Interviewer: What is the target, and where does the binder sit?

Designer: It is a CGGC domain-containing protein, or possibly one domain of it. The binder, a nanobody, covers a helical face and an adjoining strand.

Interviewer: Here are the sequences, each numbered consecutively from its first residue, with no antibody numbering scheme.

Target: MIFTNSLKYGDVVSKLDKEKDTITIVGCNGCVRASGAGGPEKMKELALKLRSDGCNVVDGYMLPVTCVESYIYKAKLSPNVNTVIALTCSAGFFNIKKNFSHVKVVESVEDIGLLVADANTGIIKVVMPYEKHKDKLGEEYIMGSDGKDKVVEKQIPMELEV

Starting nanobody: QVQLVESGGGLVQPGGSLRLSCAASGFTFEDYYMAWFRQAPGKEREGVSWLNDDGDTKTYVDSVKDRFTISRHNANNTVYLQMNMLKPEDTAIYYCAALGVDFGGGRFRFIEYWGQGTQVTVSS

In silico complex, binder last:
Amino acid sequence: MIFTNSLKYGDVVSKLDKEKDTITIVGCNGCVRASGAGGPEKMKELALKLRSDGCNVVDGYMLPVTCVESYIYKAKLSPNVNTVIALTCSAGFFNIKKNFSHVKVVESVEDIGLLVADANTGIIKVVMPYEKHKDKLGEEYIMGSDGKDKVVEKQIPMELEV
Amino acid sequence: QVQLVESGGGLVQPGGSLRLSCAASGFTFEDYYMAWFRQAPGKEREGVSWLNDDGDTKTYVDSVKDRFTISRHNANNTVYLQMNMLKPEDTAIYYCAALGVDFGGGRFRFIEYWGQGTQVTVSS
């Protein structure tokens, strides 16, 4: 499973033109949702924040997965859309760029590396970080926290052992 | 039938305060982000502030930061804008907006509801 984090909002907005861009958000409901960097709530939050800041976001698509190219065709962009924000890992971003080559495609998520998950604890562990993120090897996070709830201490509360 | 009804506008001297209220009906208020916009004479409508559905995330345009406070009370279906240290530049029609999403058939679409606006005039 790919571990992902949201890019900074300012970095995403810096790639947008508030006057010229007509924007669709295309999201993945797979690994990015498990990481907390994507999924329906992140898409809603990003869309509403962009609109409140004056960006012309007109709709969005939540696809089951975006690394499977056949699902990309379910996103039927309105004719006036010239920009897609990819709420996906890099594989989804690649498929979006390939299949919507006539529009600008903007990343909103960063790939960190491969994770393993423990469903009983809800903890994810970075086991194969990409070269850029090699310092994250062995780091543990709460699932769905978007890198915000890092497990930094091994001390367990006296009354809790799972 | 959706309604957003603003109140609390009026005439105030520079440095004064006003509290705007927006009463919502006809939709599930707690599922919507709420926002205030304003439109000064001869200007385009601009966003002033918004907050998420729980009210724990708030954003302000730089020109009103530290002077205006947005809040919501979900039990009463009401959103507020407390405006302090008012300046003549704050003179505008203030609009309440509800911003939400409708999900159908794997498609995520936006819903916008708008109030009729309330006049705020800051004048000596």

What does the site offer?

Designer: The target's helical face, from P40 to S52, mixes hydrophobic M43, A47 and L48 with charged residues such as K44, E45, K49 and R51. Beside it, V57 and V58 lead into the strand from D59 to M62. The nanobody's CDR1 and CDR2 loops meet the helix, while CDR3 spans helix and strand. Every structure and outcome here is a computed prediction, and none rests on measurement.

Interviewer: What does Y33F do in the nanobody's CDR1?

Designer: Predicted affinity is about the same. Tyrosine lies against the target's K44, E45 and L48, and phenylalanine keeps E45 and L48. The hydroxyl seems dispensable. The starting design remains the parent, the best so far, on which each candidate is built.

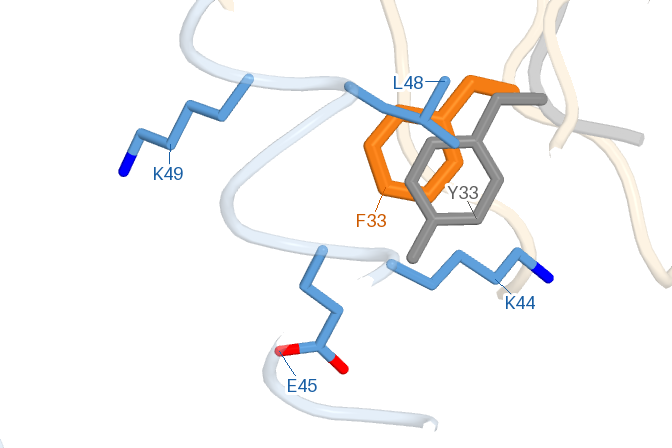
Y33F beside target K44, E45 and L48, with the old side chain gray, the new one orange and target residues blue. The close-ups each come from a single predicted structure, whose polar contacts are dashed; some don't hold up in repeat predictions, and the text doesn't count them.

Interviewer: And F108Y, in CDR3?

Designer: This candidate is expected to be a weaker binder, so the parent stays. F108 nestles against the target's M43, A47 and G60, and its backbone hydrogen-bonds to that of G60. The tyrosine version cannot be placed reliably. Possibly this largely nonpolar spot leaves a hydroxyl without room or a partner.

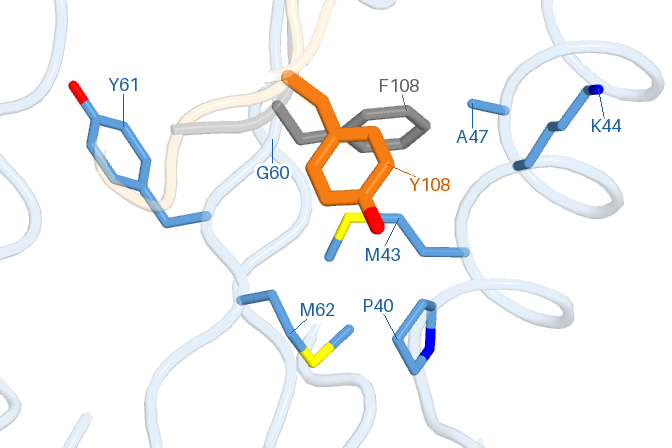
F108Y with target M43, A47 and G60.

Interviewer: What about Y33W?

Designer: Predicted affinity is higher, and this becomes the parent. Tryptophan shifts the contacts from the target's K44, E45 and L48 to L48 and K49. Its broader ring may cover the leucine and the lysine's hydrocarbon stem better. The gain comes even though the nanobody's W50 loses its contact with K49 and its hydrogen bond to S52.

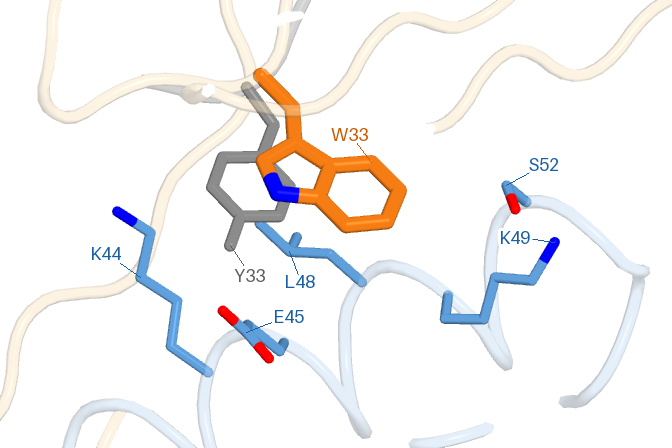
Y33W with target K44, E45, L48 and K49.

Interviewer: How does W33L+F110L fare?

Designer: It is expected to be a much weaker binder and is dropped. In the parent, W33 covers the target's L48 and K49, while F110 in CDR3 touches A47, L48, R51, V57 and V58. The candidate's placement is too uncertain to read. Shrinking both rings plausibly removes packing around L48, but I cannot divide the loss between them.

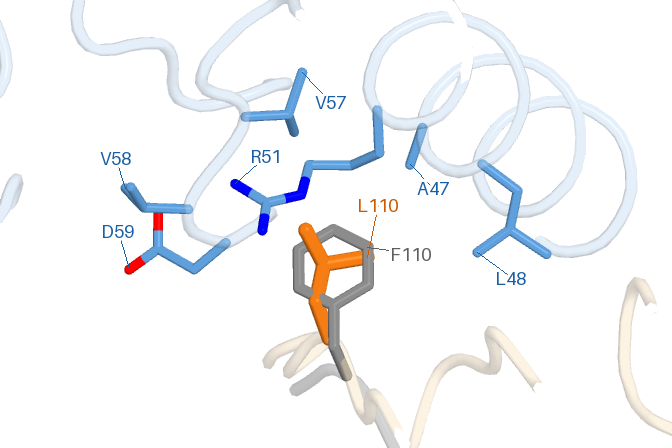
F110L with target A47, L48, R51, V57 and V58.

Interviewer: What happens with R107Y in CDR3?

Designer: Predicted affinity is far lower, so arginine stays. R107 forms a salt bridge with the target's D59 and rests against Y61. No dependable binding mode emerges with tyrosine, but a neutral ring cannot supply that charge pairing, which may explain the drop.

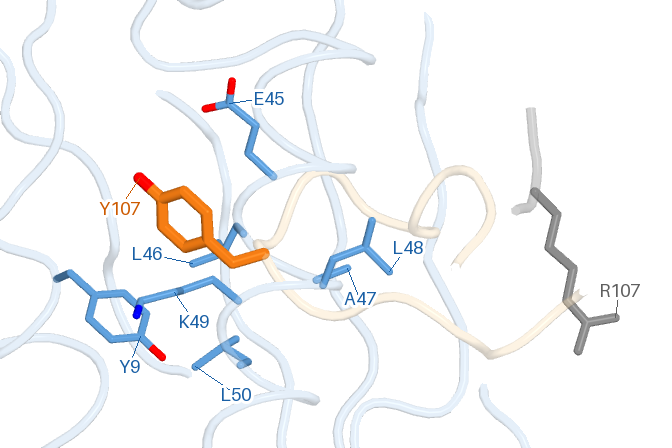
R107Y laid onto the earlier design's pose, with target residues including Y9, E45, L48 and K49.

Interviewer: And T57R+F110L?

Designer: The pair is expected to be a weaker binder and is not kept. The nanobody's T57, in CDR2, only grazes target K49, whereas arginine makes a salt bridge with E45. Leucine at 110 retains the target's R51, V57 and V58 but loses A47 and L48, and neighbouring CDR3 contacts shift. Lost packing may outweigh the new bridge, though neither mutation is isolated.

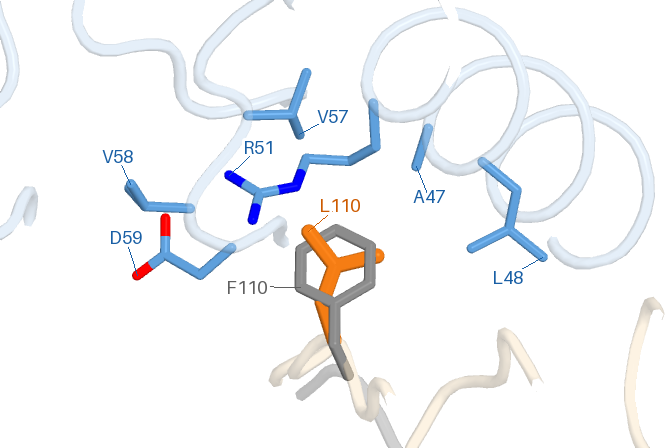
F110L beside target A47, L48, R51, V57 and V58.

Interviewer: What does F108Y do now that the parent carries W33?

Designer: Here predicted affinity is much lower, and phenylalanine stays. Its contacts with the target's M43, A47, D59 and G60 give way to an unreliable placement. Seeing a loss in both backgrounds strengthens the inference that the hydroxyl fits poorly.

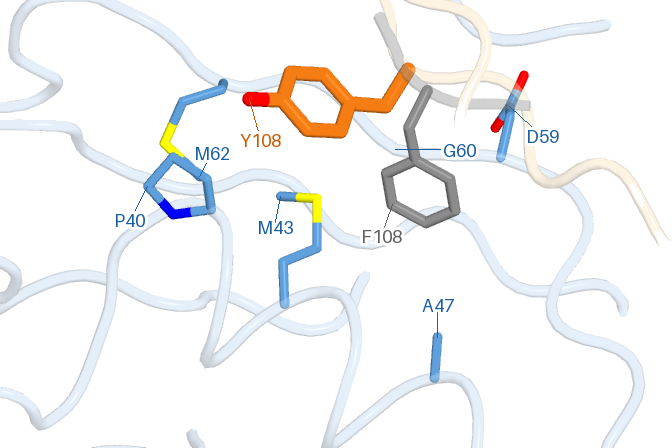
F108Y with target M43, A47, D59 and G60.

Interviewer: What about F103W, also in CDR3?

Designer: That is expected to be a stronger binder, and it becomes the parent. Phenylalanine touches the target's P40, M43 and K44. Tryptophan keeps P40 and M43 and trades K44 for M62, while the nanobody's R107 settles against D59. The larger ring probably spans the hydrophobic surface between helix and strand better.

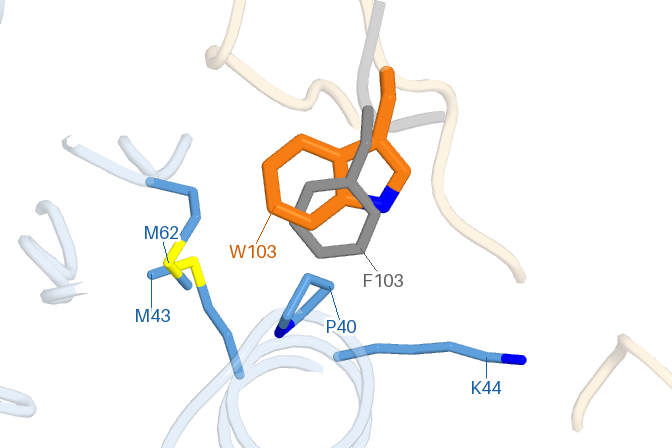
F103W with target P40, M43, K44 and M62.

Interviewer: How about L99E, near the start of CDR3?

Designer: Predicted affinity falls sharply, so leucine is retained. L99 only brushes the target's L48, and the glutamate version has no trustworthy placement. So light a contact hardly explains the loss. A charge beside the hydrophobic patch may be costly, or leucine may support the loop.

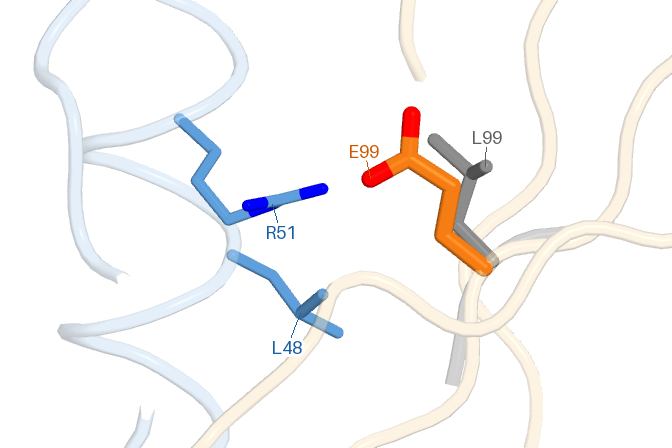
L99E laid onto the earlier design's pose, with target L48 and R51.

Interviewer: And G106P in the same loop?

Designer: It is expected to be a far weaker binder, and glycine stays. Both residues make a backbone hydrogen bond with the target's M62, so the contacts do not explain this. Proline restricts backbone angles and might strain a shape that glycine adopts easily.

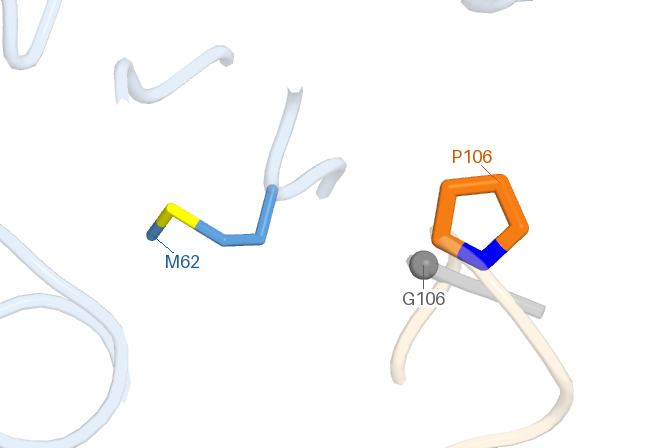
G106P with target M62.

Interviewer: What does R107K do?

Designer: Predicted affinity is essentially unchanged, and the parent keeps arginine. Lysine preserves the salt bridge with the target's D59 and the packing against D59 and Y61, losing only a hydrogen bond to Y61. Taken with the tyrosine result, this suggests that a long, positive side chain is what matters.

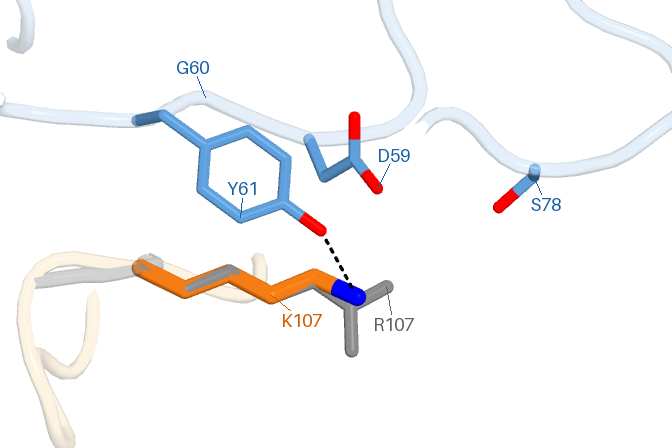
R107K with target D59, G60, Y61 and S78.

Interviewer: And F110Y?

Designer: Predicted affinity is much lower, so it is discarded. F110 sits among the target's A47, L48, V57, V58 and R51, and with tyrosine the complex cannot be modelled confidently. I infer a snug, mostly nonpolar pocket that tolerates an added hydroxyl badly.

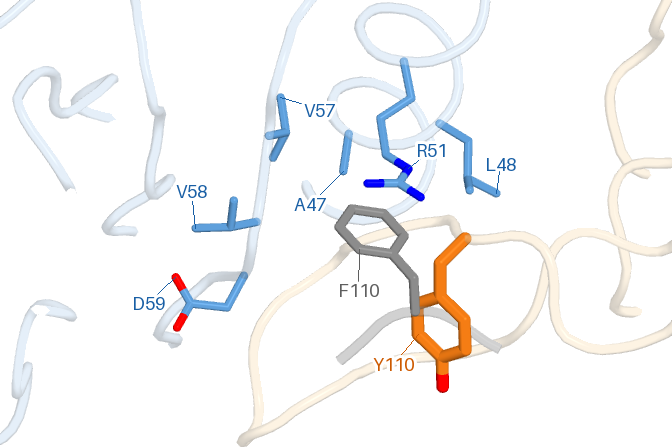
F110Y laid onto the earlier design's pose, with target A47, L48, R51, V57 and V58.

Interviewer: What comes of F108V?

Designer: A much weaker binder is expected, and the parent stands. Valine keeps the target's M43 and G60, including the backbone hydrogen bond, but loses A47 and D59. Elsewhere some contacts appear, while the nanobody's W33 leaves target K49 and W103 leaves target M43. A short, branched side chain may alter how the loop sits.

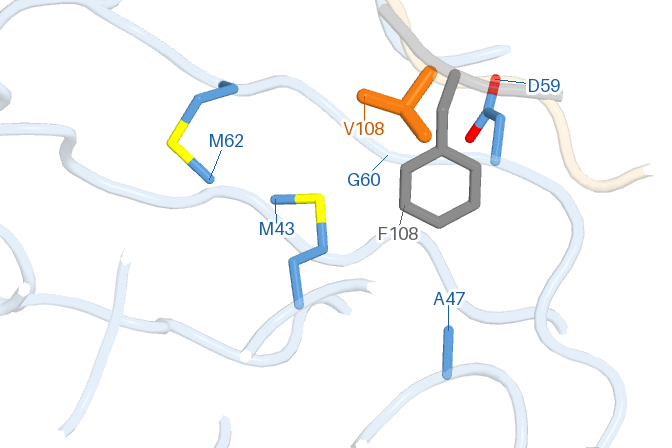
F108V with target M43, A47, D59 and G60.

Interviewer: What about T59I+F108L?

Designer: Predicted affinity rises, and both mutations enter the parent. In the nanobody's CDR2, T59 skims target K49, and the more hydrophobic isoleucine skims S52 as well. Leucine at 108 keeps the target's M43 and G60 and the backbone bond, giving up A47 and D59. The nanobody's V101 gains contact with L48, while R107 loses its packing against D59. This candidate alone cannot show which mutation helps.

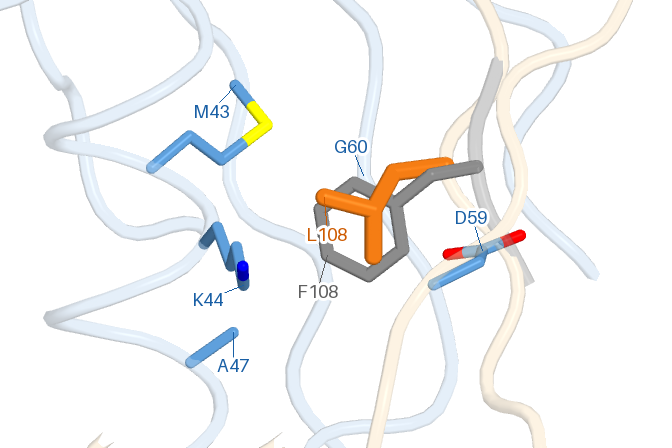
F108L with target M43, A47, D59 and G60.

Interviewer: And L108V from there?

Designer: It is expected to be a far weaker binder, so leucine stays. Valine retains the target's M43, G60 and the backbone bond, and even adds Y61. However, the nanobody's V101 loses target L48, and W103 again loses target M43. Valine's shorter reach or its branching next to the backbone may unsettle its neighbours, despite new contacts elsewhere.

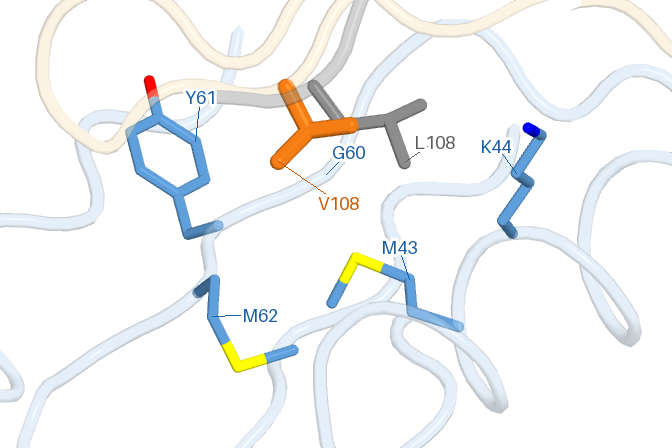
L108V with target M43, G60 and Y61.

Interviewer: How does W33V fare?

Designer: Predicted affinity drops steeply, and tryptophan is kept. In this parent it covers the target's E45, L48 and K49, whereas valine scarcely reaches L48. That fits the other results at position 33, where a broad ring seems needed to meet the helix.

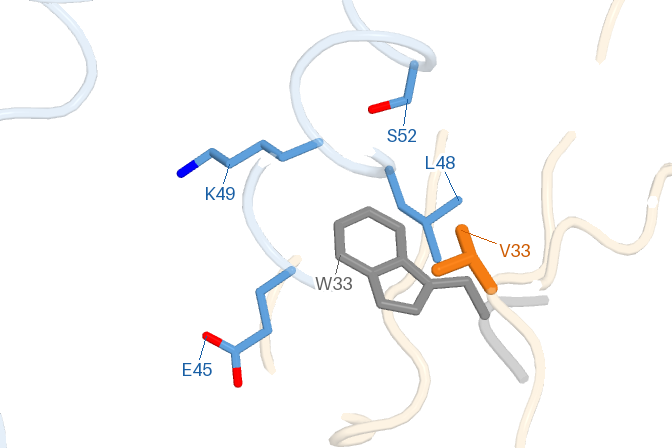
W33V with target E45, L48 and K49.

Interviewer: What about G100L+F110A, both in CDR3?

Designer: The combination is expected to be a much weaker binder and is set aside. G100 lies just within reach of the target's L48, and F110 fills the space from A47 to V58. The candidate has no reliable placement. Alanine could leave a cavity and leucine could crowd the loop, but their effects cannot be separated.

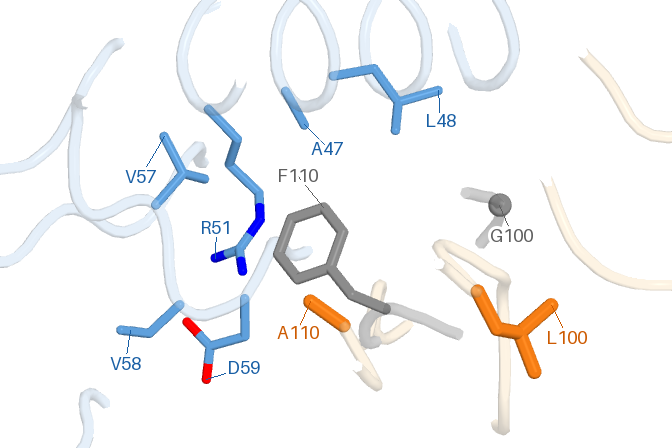
G100L+F110A with target A47, L48, R51, V57 and V58.

Interviewer: And L108F?

Designer: Predicted affinity is about level, so the parent keeps leucine. Phenylalanine regains the target's A47 and D59, and the nanobody's R107 leans on D59 again, while V101 loses L48. Since either residue serves at 108, the earlier paired gain probably owes more to T59I, although its faint contacts do little to explain why.

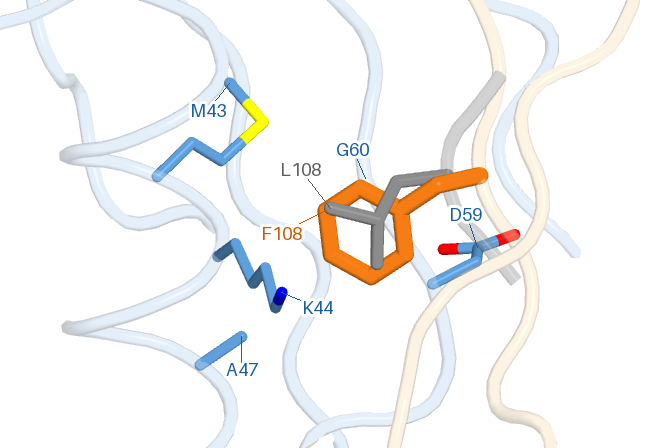
L108F with target M43, A47, D59 and G60.

Interviewer: Which design comes out best overall?

Designer: The one carrying Y33W+T59I+F103W+F108L. Its predicted affinity is far higher than that of the start, and its interface is modelled with confidence.

Final nanobody: QVQLVESGGGLVQPGGSLRLSCAASGFTFEDYWMAWFRQAPGKEREGVSWLNDDGDTKIYVDSVKDRFTISRHNANNTVYLQMNMLKPEDTAIYYCAALGVDWGGGRLRFIEYWGQGTQVTVSS

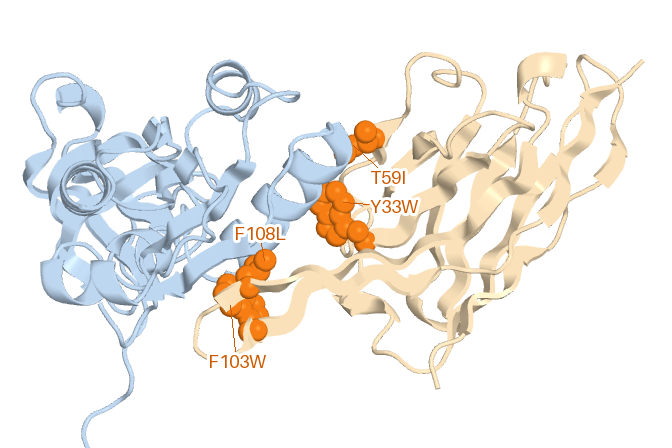
The whole final complex, with the target pale blue, the binder pale orange and side chains that differ from the start as orange spheres.

Interviewer: So what does this target want from a binder?

Designer: The predictions favor broad hydrophobic coverage of the helix and its border with the strand. On the nanobody, that means tryptophan at 33 over target E45, L48 and K49, tryptophan at 103 against P40, M43 and M62, and phenylalanine at 110 among A47, L48, R51, V57 and V58. Position 108 takes leucine or phenylalanine, and isoleucine at 59 probably helps.

Along the strand, the favored design hydrogen-bonds its backbone at 106 and 108 to target M62 and G60, with arginine or lysine at 107 pairing with target D59. It also retains salt bridges from its D53 to target K44 and its E112 to target R51, though no mutation tests those.

The predictions argue against valine at 33 or 108, tyrosine at 107, 108 or 110, glutamate at 99 and proline at 106. Shrinking F110 also looks unfavorable, though that evidence comes only from paired mutations.